# Replacements in a minibinder against a phosphohistidine phosphatase

The target is a phosphohistidine phosphatase from a Phycisphaerae bacterium. Its site is formed mostly by loops and helices, with a cluster of arginines, lysines and histidines, an exposed tryptophan, and a mixed patch of nonpolar and acidic side chains.

Target sequence: MGRLLLMRHAKSSWSKPGLSDHDRPLNDRGLRDAPRMGAWLDEQGLRPDRILSSTALRARTTAELVASTWESSPDVHLYQELYLSTPQTMLETIMSECREEECILLVAHNPGVEDFIHATTACLEGCPTAVIASLSFEKSWMDILKSPTATLDAIWRPKELPSTQSR

Starting binder, a helical design of 82 residues: LEELIRIALRLAAELPPEDARRLRRVIEKAGEAARRELRRTGSEARALFVLRNEMARRMAEDGLEGFEAFWDEVMEELEKES

Modelled complex:
Amino acid sequence: MGRLLLMRHAKSSWSKPGLSDHDRPLNDRGLRDAPRMGAWLDEQGLRPDRILSSTALRARTTAELVASTWESSPDVHLYQELYLSTPQTMLETIMSECREEECILLVAHNPGVEDFIHATTACLEGCPTAVIASLSFEKSWMDILKSPTATLDAIWRPKELPSTQSR
Amino acid sequence: LEELIRIALRLAAELPPEDARRLRRVIEKAGEAARRELRRTGSEARALFVLRNEMARRMAEDGLEGFEAFWDEVMEELEKES
């Protein structure tokens, strides 16, 4: 049994013309939201043992900012195949890269994040930037493709968090 | 619907001229489809669904990247104006 924290990258900048989509950076909101979500995970006692991220700048930066809120964190592992990836590719990457981890974080993109939640839990959830869904799998990570069925334990969106932020 | 199309056109204008022209045409065509759906059904939700899907499809056909970021920006701007 393992926990997947499935995260959509935080808000990216539209105002950077001339950059490829892969290299689109986070905007100011994304730079604020990502660490808020990291601190939230820490408050819930949900720090991952392994972090997988798309290579896209917005995903990588999100993962790094989330991890920066913790006193101790695993390295962020980057995968090109997670860029704009499908649920199948996400499952395959987890199966390939994870073994005994009790909690993993995967940072990726829509519609793949929404589709992943639907495919594994049958839930239809809107997934704004910086959302984190907590999914519990009964199969080991190595066997995840044999029965990729999960329970949606929780879903946290930055605008819905109990916030001490006032400004 | 019309507010969303207006916002999309404004944001497209921020791109370099050639990309702005291409994205503007995508938005105009997707908007036409969305308006037809709204007239047919009376449903804003169905019109928005058509708009999103048509923009994504047409951007892909034209080789324009960045639909995910573009749509997020459009929706954020709409929220600010509500």
């Amino acid at each position: 049994m393992g926990r997947l924290l499935l995260m959509r990258h935080a808000k990216s900048s539209w105002s950077k013309p001339g950059l490829s989509d892969h290299d689109r950076p986070l905007n100011d909101r994304g730079l604020r939201d990502a660490p808020r979500m990291g601190a939230w995970l820490d408050e819930q006692g949900l720090r991952p043992d392994r972090i997988l991220s798309s290579t896209a700048l917005r995903a990588r930066t999100t993962a790094e900012l989330v991890a920066s809120t913790w006193e101790s964190s695993p390295d962020v592992h980057l995968y090109q195949e997670l860029y704009l990836s499908t649920p199948q590719t996400m499952l395959e990457t987890i199966m390939s890269e994870c073994r005994e981890e009790e909690c993993i974080l995967l940072v990726a993109h829509n519609p793949g994040v929404e589709d992943f939640i639907h495919a594994t839990t049958a839930c239809l959830e809107g997934c704004p930037t910086a959302v984190i869904a907590s999914l519990s799998f009964e199969k080991s990570w190595m066997d995840i493709l044999k029965s990729p069925t999960a329970t949606l334990d929780a879903i946290w969106r930055p605008k819905e968090l109990p916030s001490t932020q006032s400004r | 619907l019309e507010e969303l199309i207006r916002i999309a056109l404004r944001l497209a204008a921020e791109l370099p001229p050639e990309d702005a022209r291409r994205l503007r045409r995508v938005i105009e065509k997707a908007g036409e489809a969305a308006r037809r759906e709204l007239r047919r059904t009376g449903s804003e939700a169905r019109a928005l669904f058509v708009l999103r899907n048509e923009m994504a499809r047409r951007m892909a056909e034209d080789g324009l990247e960045g639909f995910e970021a573009f749509w997020d920006e459009v929706m954020e701007e709409l929220e600010k104006e509500s």

All structures and binding effects described here are computed, not measured. Each mutant is compared with the template, meaning the best design so far, and the replacements are always in the binder.

## Alanine in place of Glu14, tyrosine in place of Glu68

Glu14, in helix 1, only grazes target Trp14. Glu68, in helix 4, forms salt bridges with target Arg8 and Arg58 and hydrogen bonds to His9 and the Asn110 backbone. Predicted affinity falls, and the mutant has no reliable pose. Tyrosine is bulky and uncharged, so the loss of those salt bridges is the likelier cause.

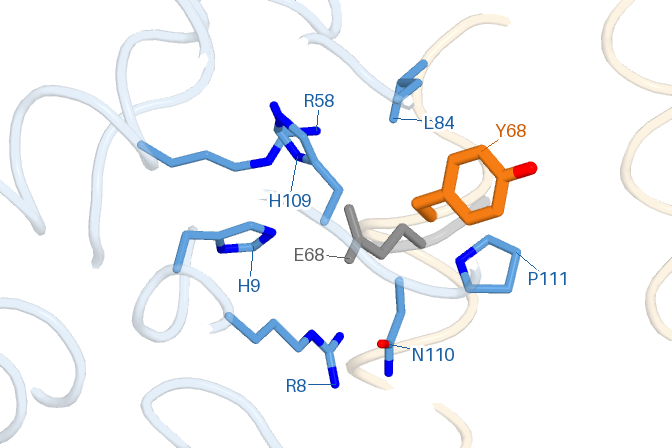
Tyrosine in place of Glu68 near target Arg8, His9 and Arg58, with the old side chain gray, the new one orange and target residues blue. In every panel, a dashed line is a polar contact in that particular model; the text counts only contacts that most of the models share.

## Threonine in place of Ala69, arginine in place of Asp72

In helix 4, Ala69 rests against target Arg24, while Asp72 pairs with target Arg8 and touches Lys11. The change is expected to reduce affinity and leaves the binding position uncertain. Arginine would bring positive charge to an already basic surface, though the branched threonine may also crowd it.

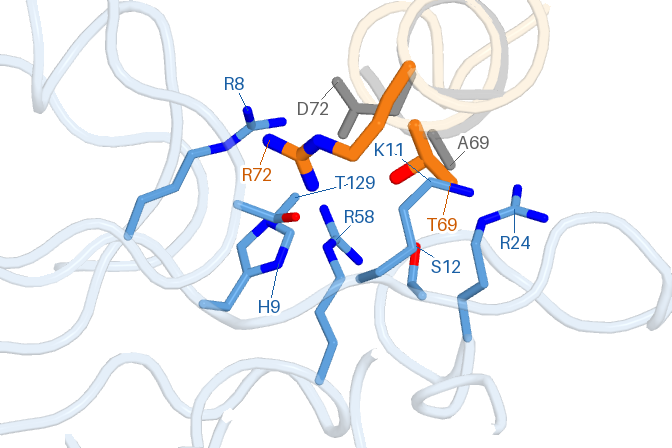
Threonine in place of Ala69 and arginine in place of Asp72, overlaid on the template's pose near target Arg8, Lys11 and Arg24.

## Aspartate in place of Glu32, arginine in place of Glu68

Glu32, in helix 2, makes no lasting contact, whereas Glu68 bridges target Arg8 and Arg58. Predicted affinity falls, with no dependable model of the complex. Reversing the charge between two arginines probably turns attraction into repulsion.

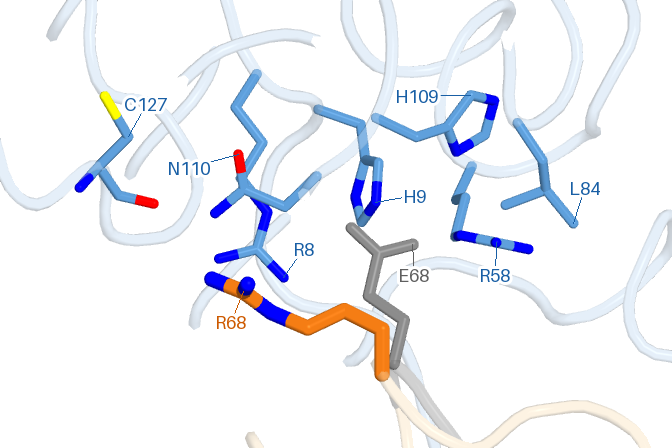
Arginine in place of Glu68, overlaid on the template's pose near target Arg8, His9 and Arg58.

## Asparagine in place of Leu15, glutamate in place of Phe70

Leu15, in a loop, and Phe70, in helix 4, both lie against target Trp14. Together the replacements are expected to reduce affinity, and the binder cannot be placed with confidence. Polar side chains are presumably poorer partners for the indole ring.

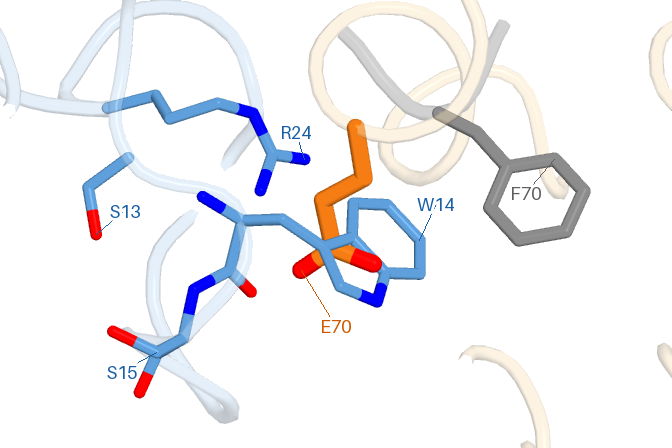
Glutamate in place of Phe70, overlaid on the template's pose near target Trp14.

## Arginine in place of Glu65, glutamine in place of Glu73

Glu65, in the loop before helix 4, touches target Asp21 and hydrogen bonds to its backbone. Glu73 pairs with target Lys11 and contacts Trp14. Predicted affinity falls, and no clear pose emerges. Arginine cannot accept a backbone hydrogen bond as glutamate does, and glutamine cannot form the salt bridge, so either could be responsible.

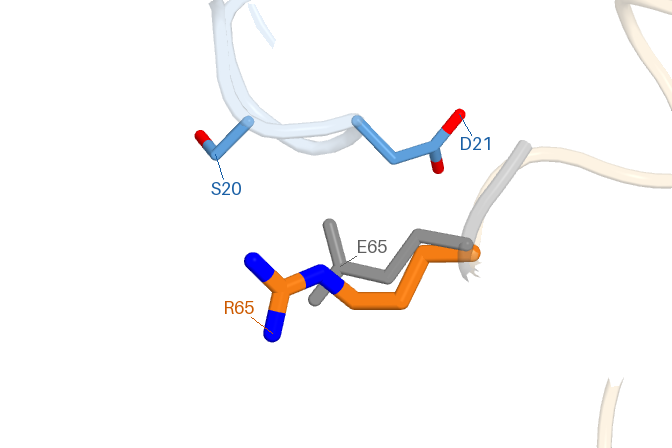
Arginine in place of Glu65, overlaid on the template's pose near target Ser20 and Asp21.

## Phenylalanine in place of Trp71, alanine in place of Lys80

Both positions lie in helix 4, without steady target contact. Predicted affinity rises, and this mutant becomes the template.

The new side chains make no steady contact either, but the interface shifts. In helix 3, Phe49 now meets target His118 and Leu124, and Arg52 meets target Pro111. Leu23 leaves target Trp14, and Glu73 loses its salt bridge to target Lys11. The effect seems indirect, perhaps a resettling of the helices, and neither replacement can be credited alone.

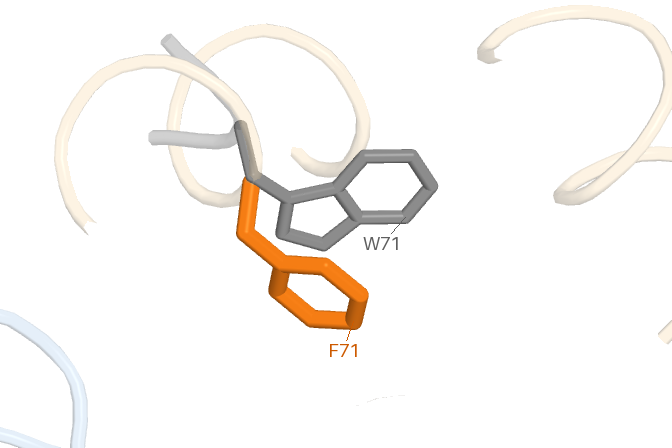
Phenylalanine in place of Trp71, with no target residue near enough to draw.

## Leucine in place of Glu68, tyrosine in place of Phe70

Glu68 now hydrogen bonds to target His109 in addition to its earlier partners, and Phe70 still leans on target Trp14. Predicted affinity falls sharply, and the pose is unresolved. Tyrosine adds only a hydroxyl, while leucine can make none of the glutamate's polar bonds, so position 68 is the stronger suspect.

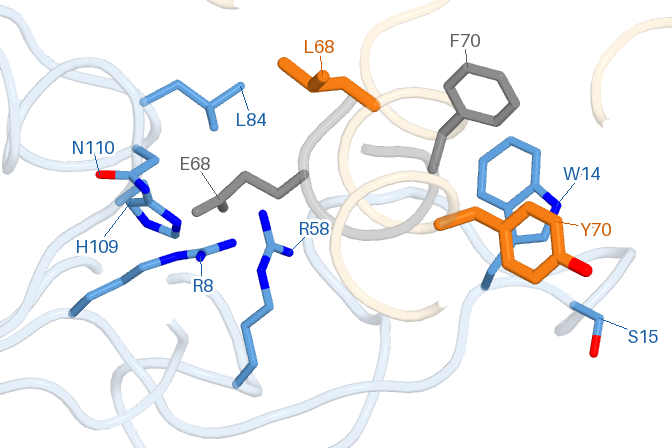
Leucine in place of Glu68 and tyrosine in place of Phe70, overlaid on the template's pose near target Arg8, Trp14 and Arg58.

## Alanine in place of Leu15, glutamine in place of Glu65

Leu15 only brushes target Trp14 in this template, and Glu65 holds the target's Asp21 backbone. The pair is expected to reduce affinity greatly and gives no trustworthy pose. Glutamine keeps the length of glutamate, which suggests that charge matters, although trimming Leu15 could also disturb the binder's packing.

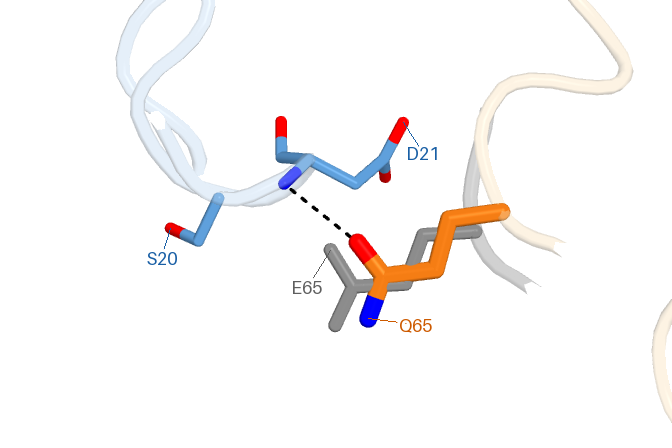
Glutamine in place of Glu65 near target Ser20 and Asp21.

## Methionine in place of Phe49, lysine in place of Glu65

Phe49 covers target His118 and Leu124, and Glu65 bonds to target Asp21. Predicted affinity falls steeply, with the binder's placement uncertain. Methionine lacks the flat ring, and lysine lacks a hydrogen-bond acceptor; both losses may count.

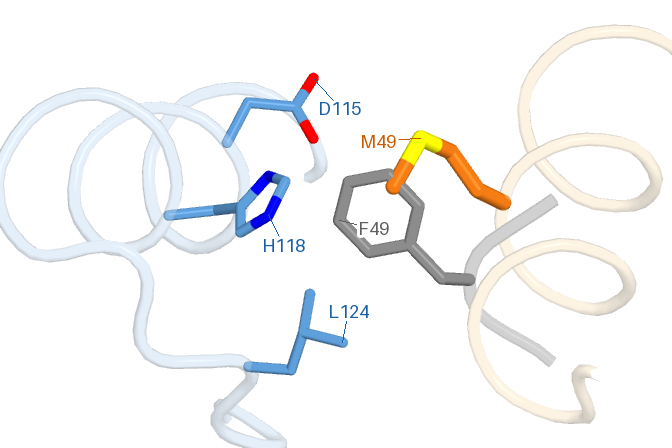
Methionine in place of Phe49 near target Asp115, His118 and Leu124.

## Asparagine in place of Arg46, aspartate in place of Glu65

Arg46, in helix 3, skims target His118 and Leu124, while Glu65 reaches the target's Asp21 backbone. This mutant is expected to reduce affinity substantially, and its pose is unreliable. Aspartate keeps the charge but is one carbon shorter, so reach may matter too, unless Arg46 does more than its light contacts imply.

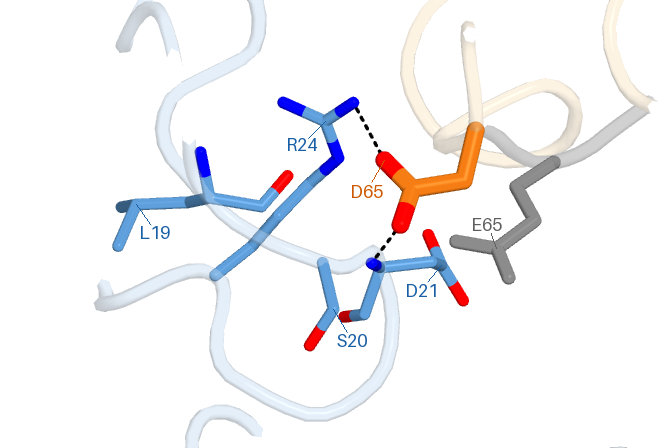
Aspartate in place of Glu65 near target Ser20, Asp21 and Arg24.

## Isoleucine in place of Glu65, serine in place of Phe67

Glu65 contacts target Asp21, and Phe67, in helix 4, sits against target Pro111. There is a large fall in predicted affinity and no settled binding mode. Isoleucine cannot make the hydrogen bond, and serine is probably too small to cover the proline.

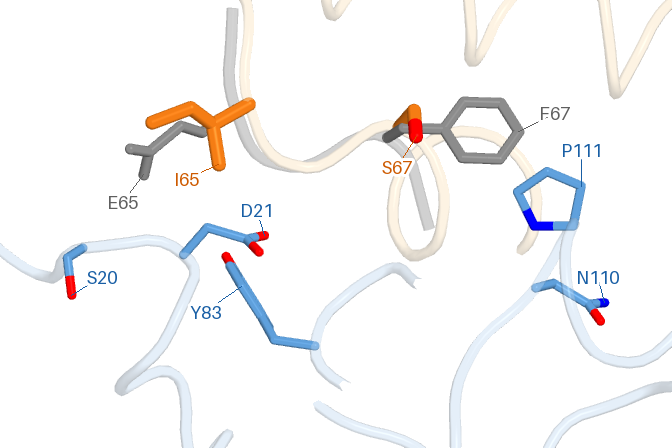
Isoleucine in place of Glu65 and serine in place of Phe67 near target Asp21 and Pro111.

## Arginine in place of Phe49, glycine in place of Glu65

The old side chains engage target His118 and Leu124, and target Asp21, respectively. Predicted affinity falls a long way, without a credible pose. Arginine puts a charge against the leucine, while glycine removes the side-chain bond and may loosen the loop.

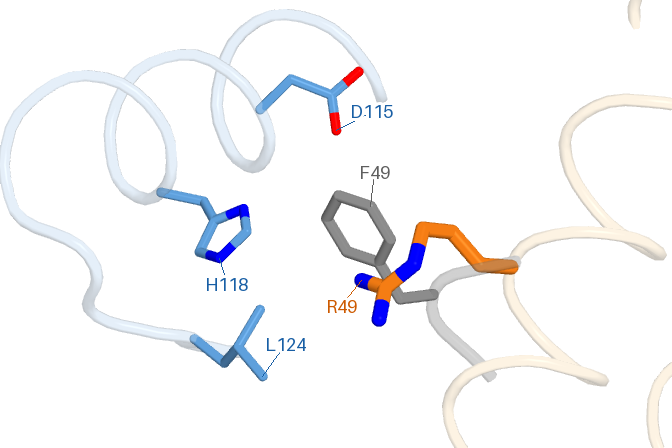
Arginine in place of Phe49 near target Asp115, His118 and Leu124.

## Valine in place of Phe49, leucine in place of Glu65

Here the ring on target His118 and Leu124 and the carboxylate at target Asp21 both give way to aliphatic groups. This is expected to reduce affinity markedly, and the complex is poorly defined. Valine may be too short and leucine cannot hydrogen bond. Since Phe49 changes only alongside Glu65, its own importance remains uncertain.

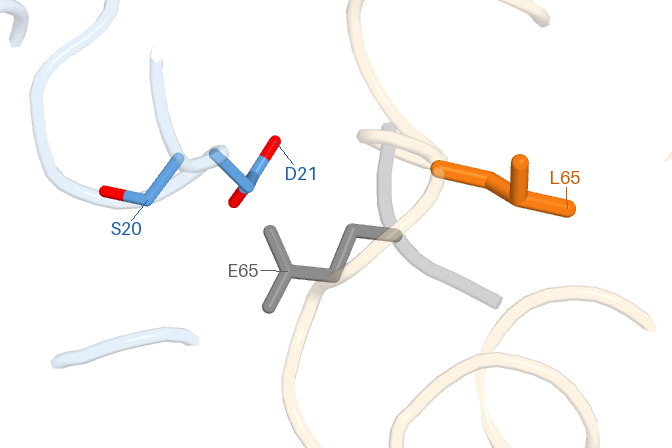
Leucine in place of Glu65 near target Ser20 and Asp21.

## Aspartate in place of Glu18, glutamine in place of Arg52

Glu18, in helix 2, has no persistent target contact. Arg52 touches target Pro111 and forms a salt bridge with target Glu114. Predicted affinity rises greatly, and the mutant takes over as template.

Gln52 keeps the proline contact and hydrogen bonds to target Glu114, Asp18 remains off the interface, and Ala69 loses touch with target Arg24. A shorter, neutral side chain may fit better here and removes positive charge near a basic site, but a contribution from Asp18 cannot be excluded.

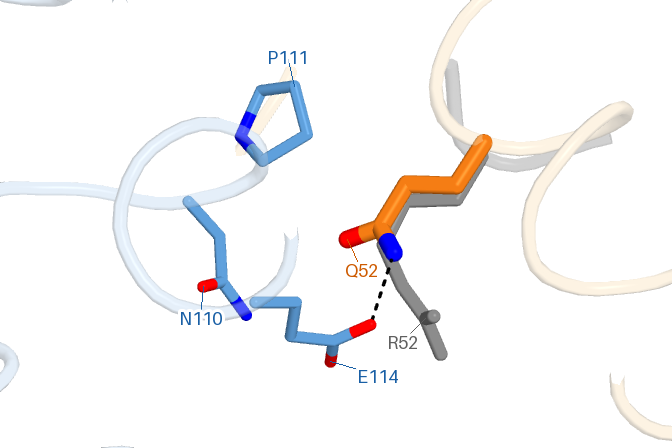
Glutamine in place of Arg52 near target Pro111 and Glu114.

## Glutamate in place of Arg46, serine in place of Asp72

Arg46 now lies on target Leu124, and Asp72 pairs with target Arg8. The combination is expected to reduce affinity. Glu46 keeps the leucine contact, Ser72 hydrogen bonds to target Arg8, and Glu68 packs against that arginine. Trading a salt bridge for a neutral hydrogen bond is a plausible cost, though the charge reversal at 46 may share the blame.

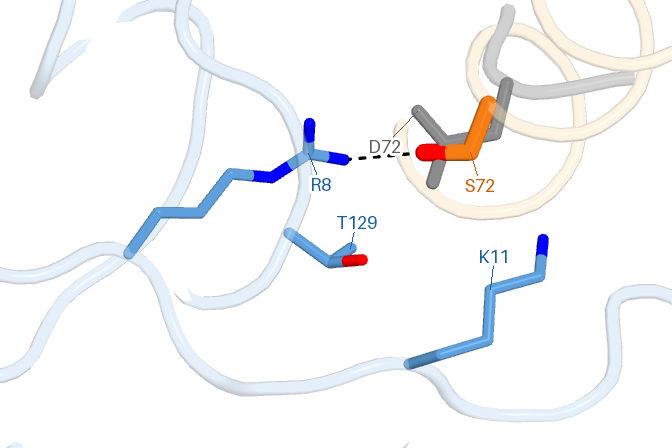
Serine in place of Asp72 near target Arg8, Lys11 and Thr129.

## Phenylalanine in place of Leu51, asparagine in place of Asp62

Neither of these helix 3 residues contacts the target consistently. The replacements are expected to enhance affinity, and both are carried forward. The new side chains also stay off the interface, so contacts do not explain the gain.

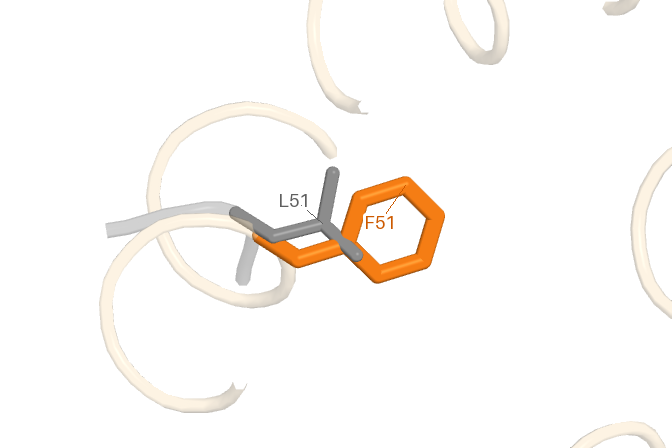
Phenylalanine in place of Leu51, with no target residue within drawing range.

## The final design

That last mutant is the best overall, with a confidently modelled interface and far higher predicted affinity than the start. It carries Asp18, Phe51, Gln52, Asn62, Phe71 and Ala80, of which only Gln52 steadily touches the target.

Final sequence: LEELIRIALRLAAELPPDDARRLRRVIEKAGEAARRELRRTGSEARALFVFQNEMARRMAENGLEGFEAFFDEVMEELEAES

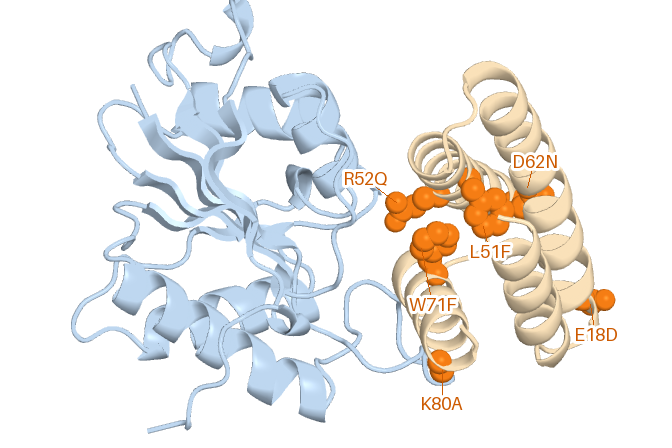
The final complex, with the target pale blue, the binder pale orange and side chains that differ from the start as orange spheres.

## What this target wants

The predictions favor carboxylates facing the basic cluster. Binder Glu68 engages target Arg8, Arg58, His9, His109 and Asn110, and binder Asp72 also pairs with Arg8. Binder Glu76 reaches target Lys11 and Arg29, and binder Glu79 reaches target Lys159, though these two are untested. Position 65 appears to need both the charge and the length of glutamate for its bond to the target's Asp21 backbone.

Around these charges, the models favor nonpolar cover: binder Phe70 and Ala69 on target Trp14, binder Phe67 and Ala56 on target Pro111, and binder Phe49 on target His118 and Leu124. Neutral amides suit the acidic patch, with binder Gln52 bonding to target Glu114 and binder Asn53 to target Asp115.

They argue against neutral or positive side chains at binder positions 65, 68 and 72, and against replacing the interface phenylalanines, while leaving room for gains away from the interface. Every mutant changes two positions, so each single-residue preference is an inference.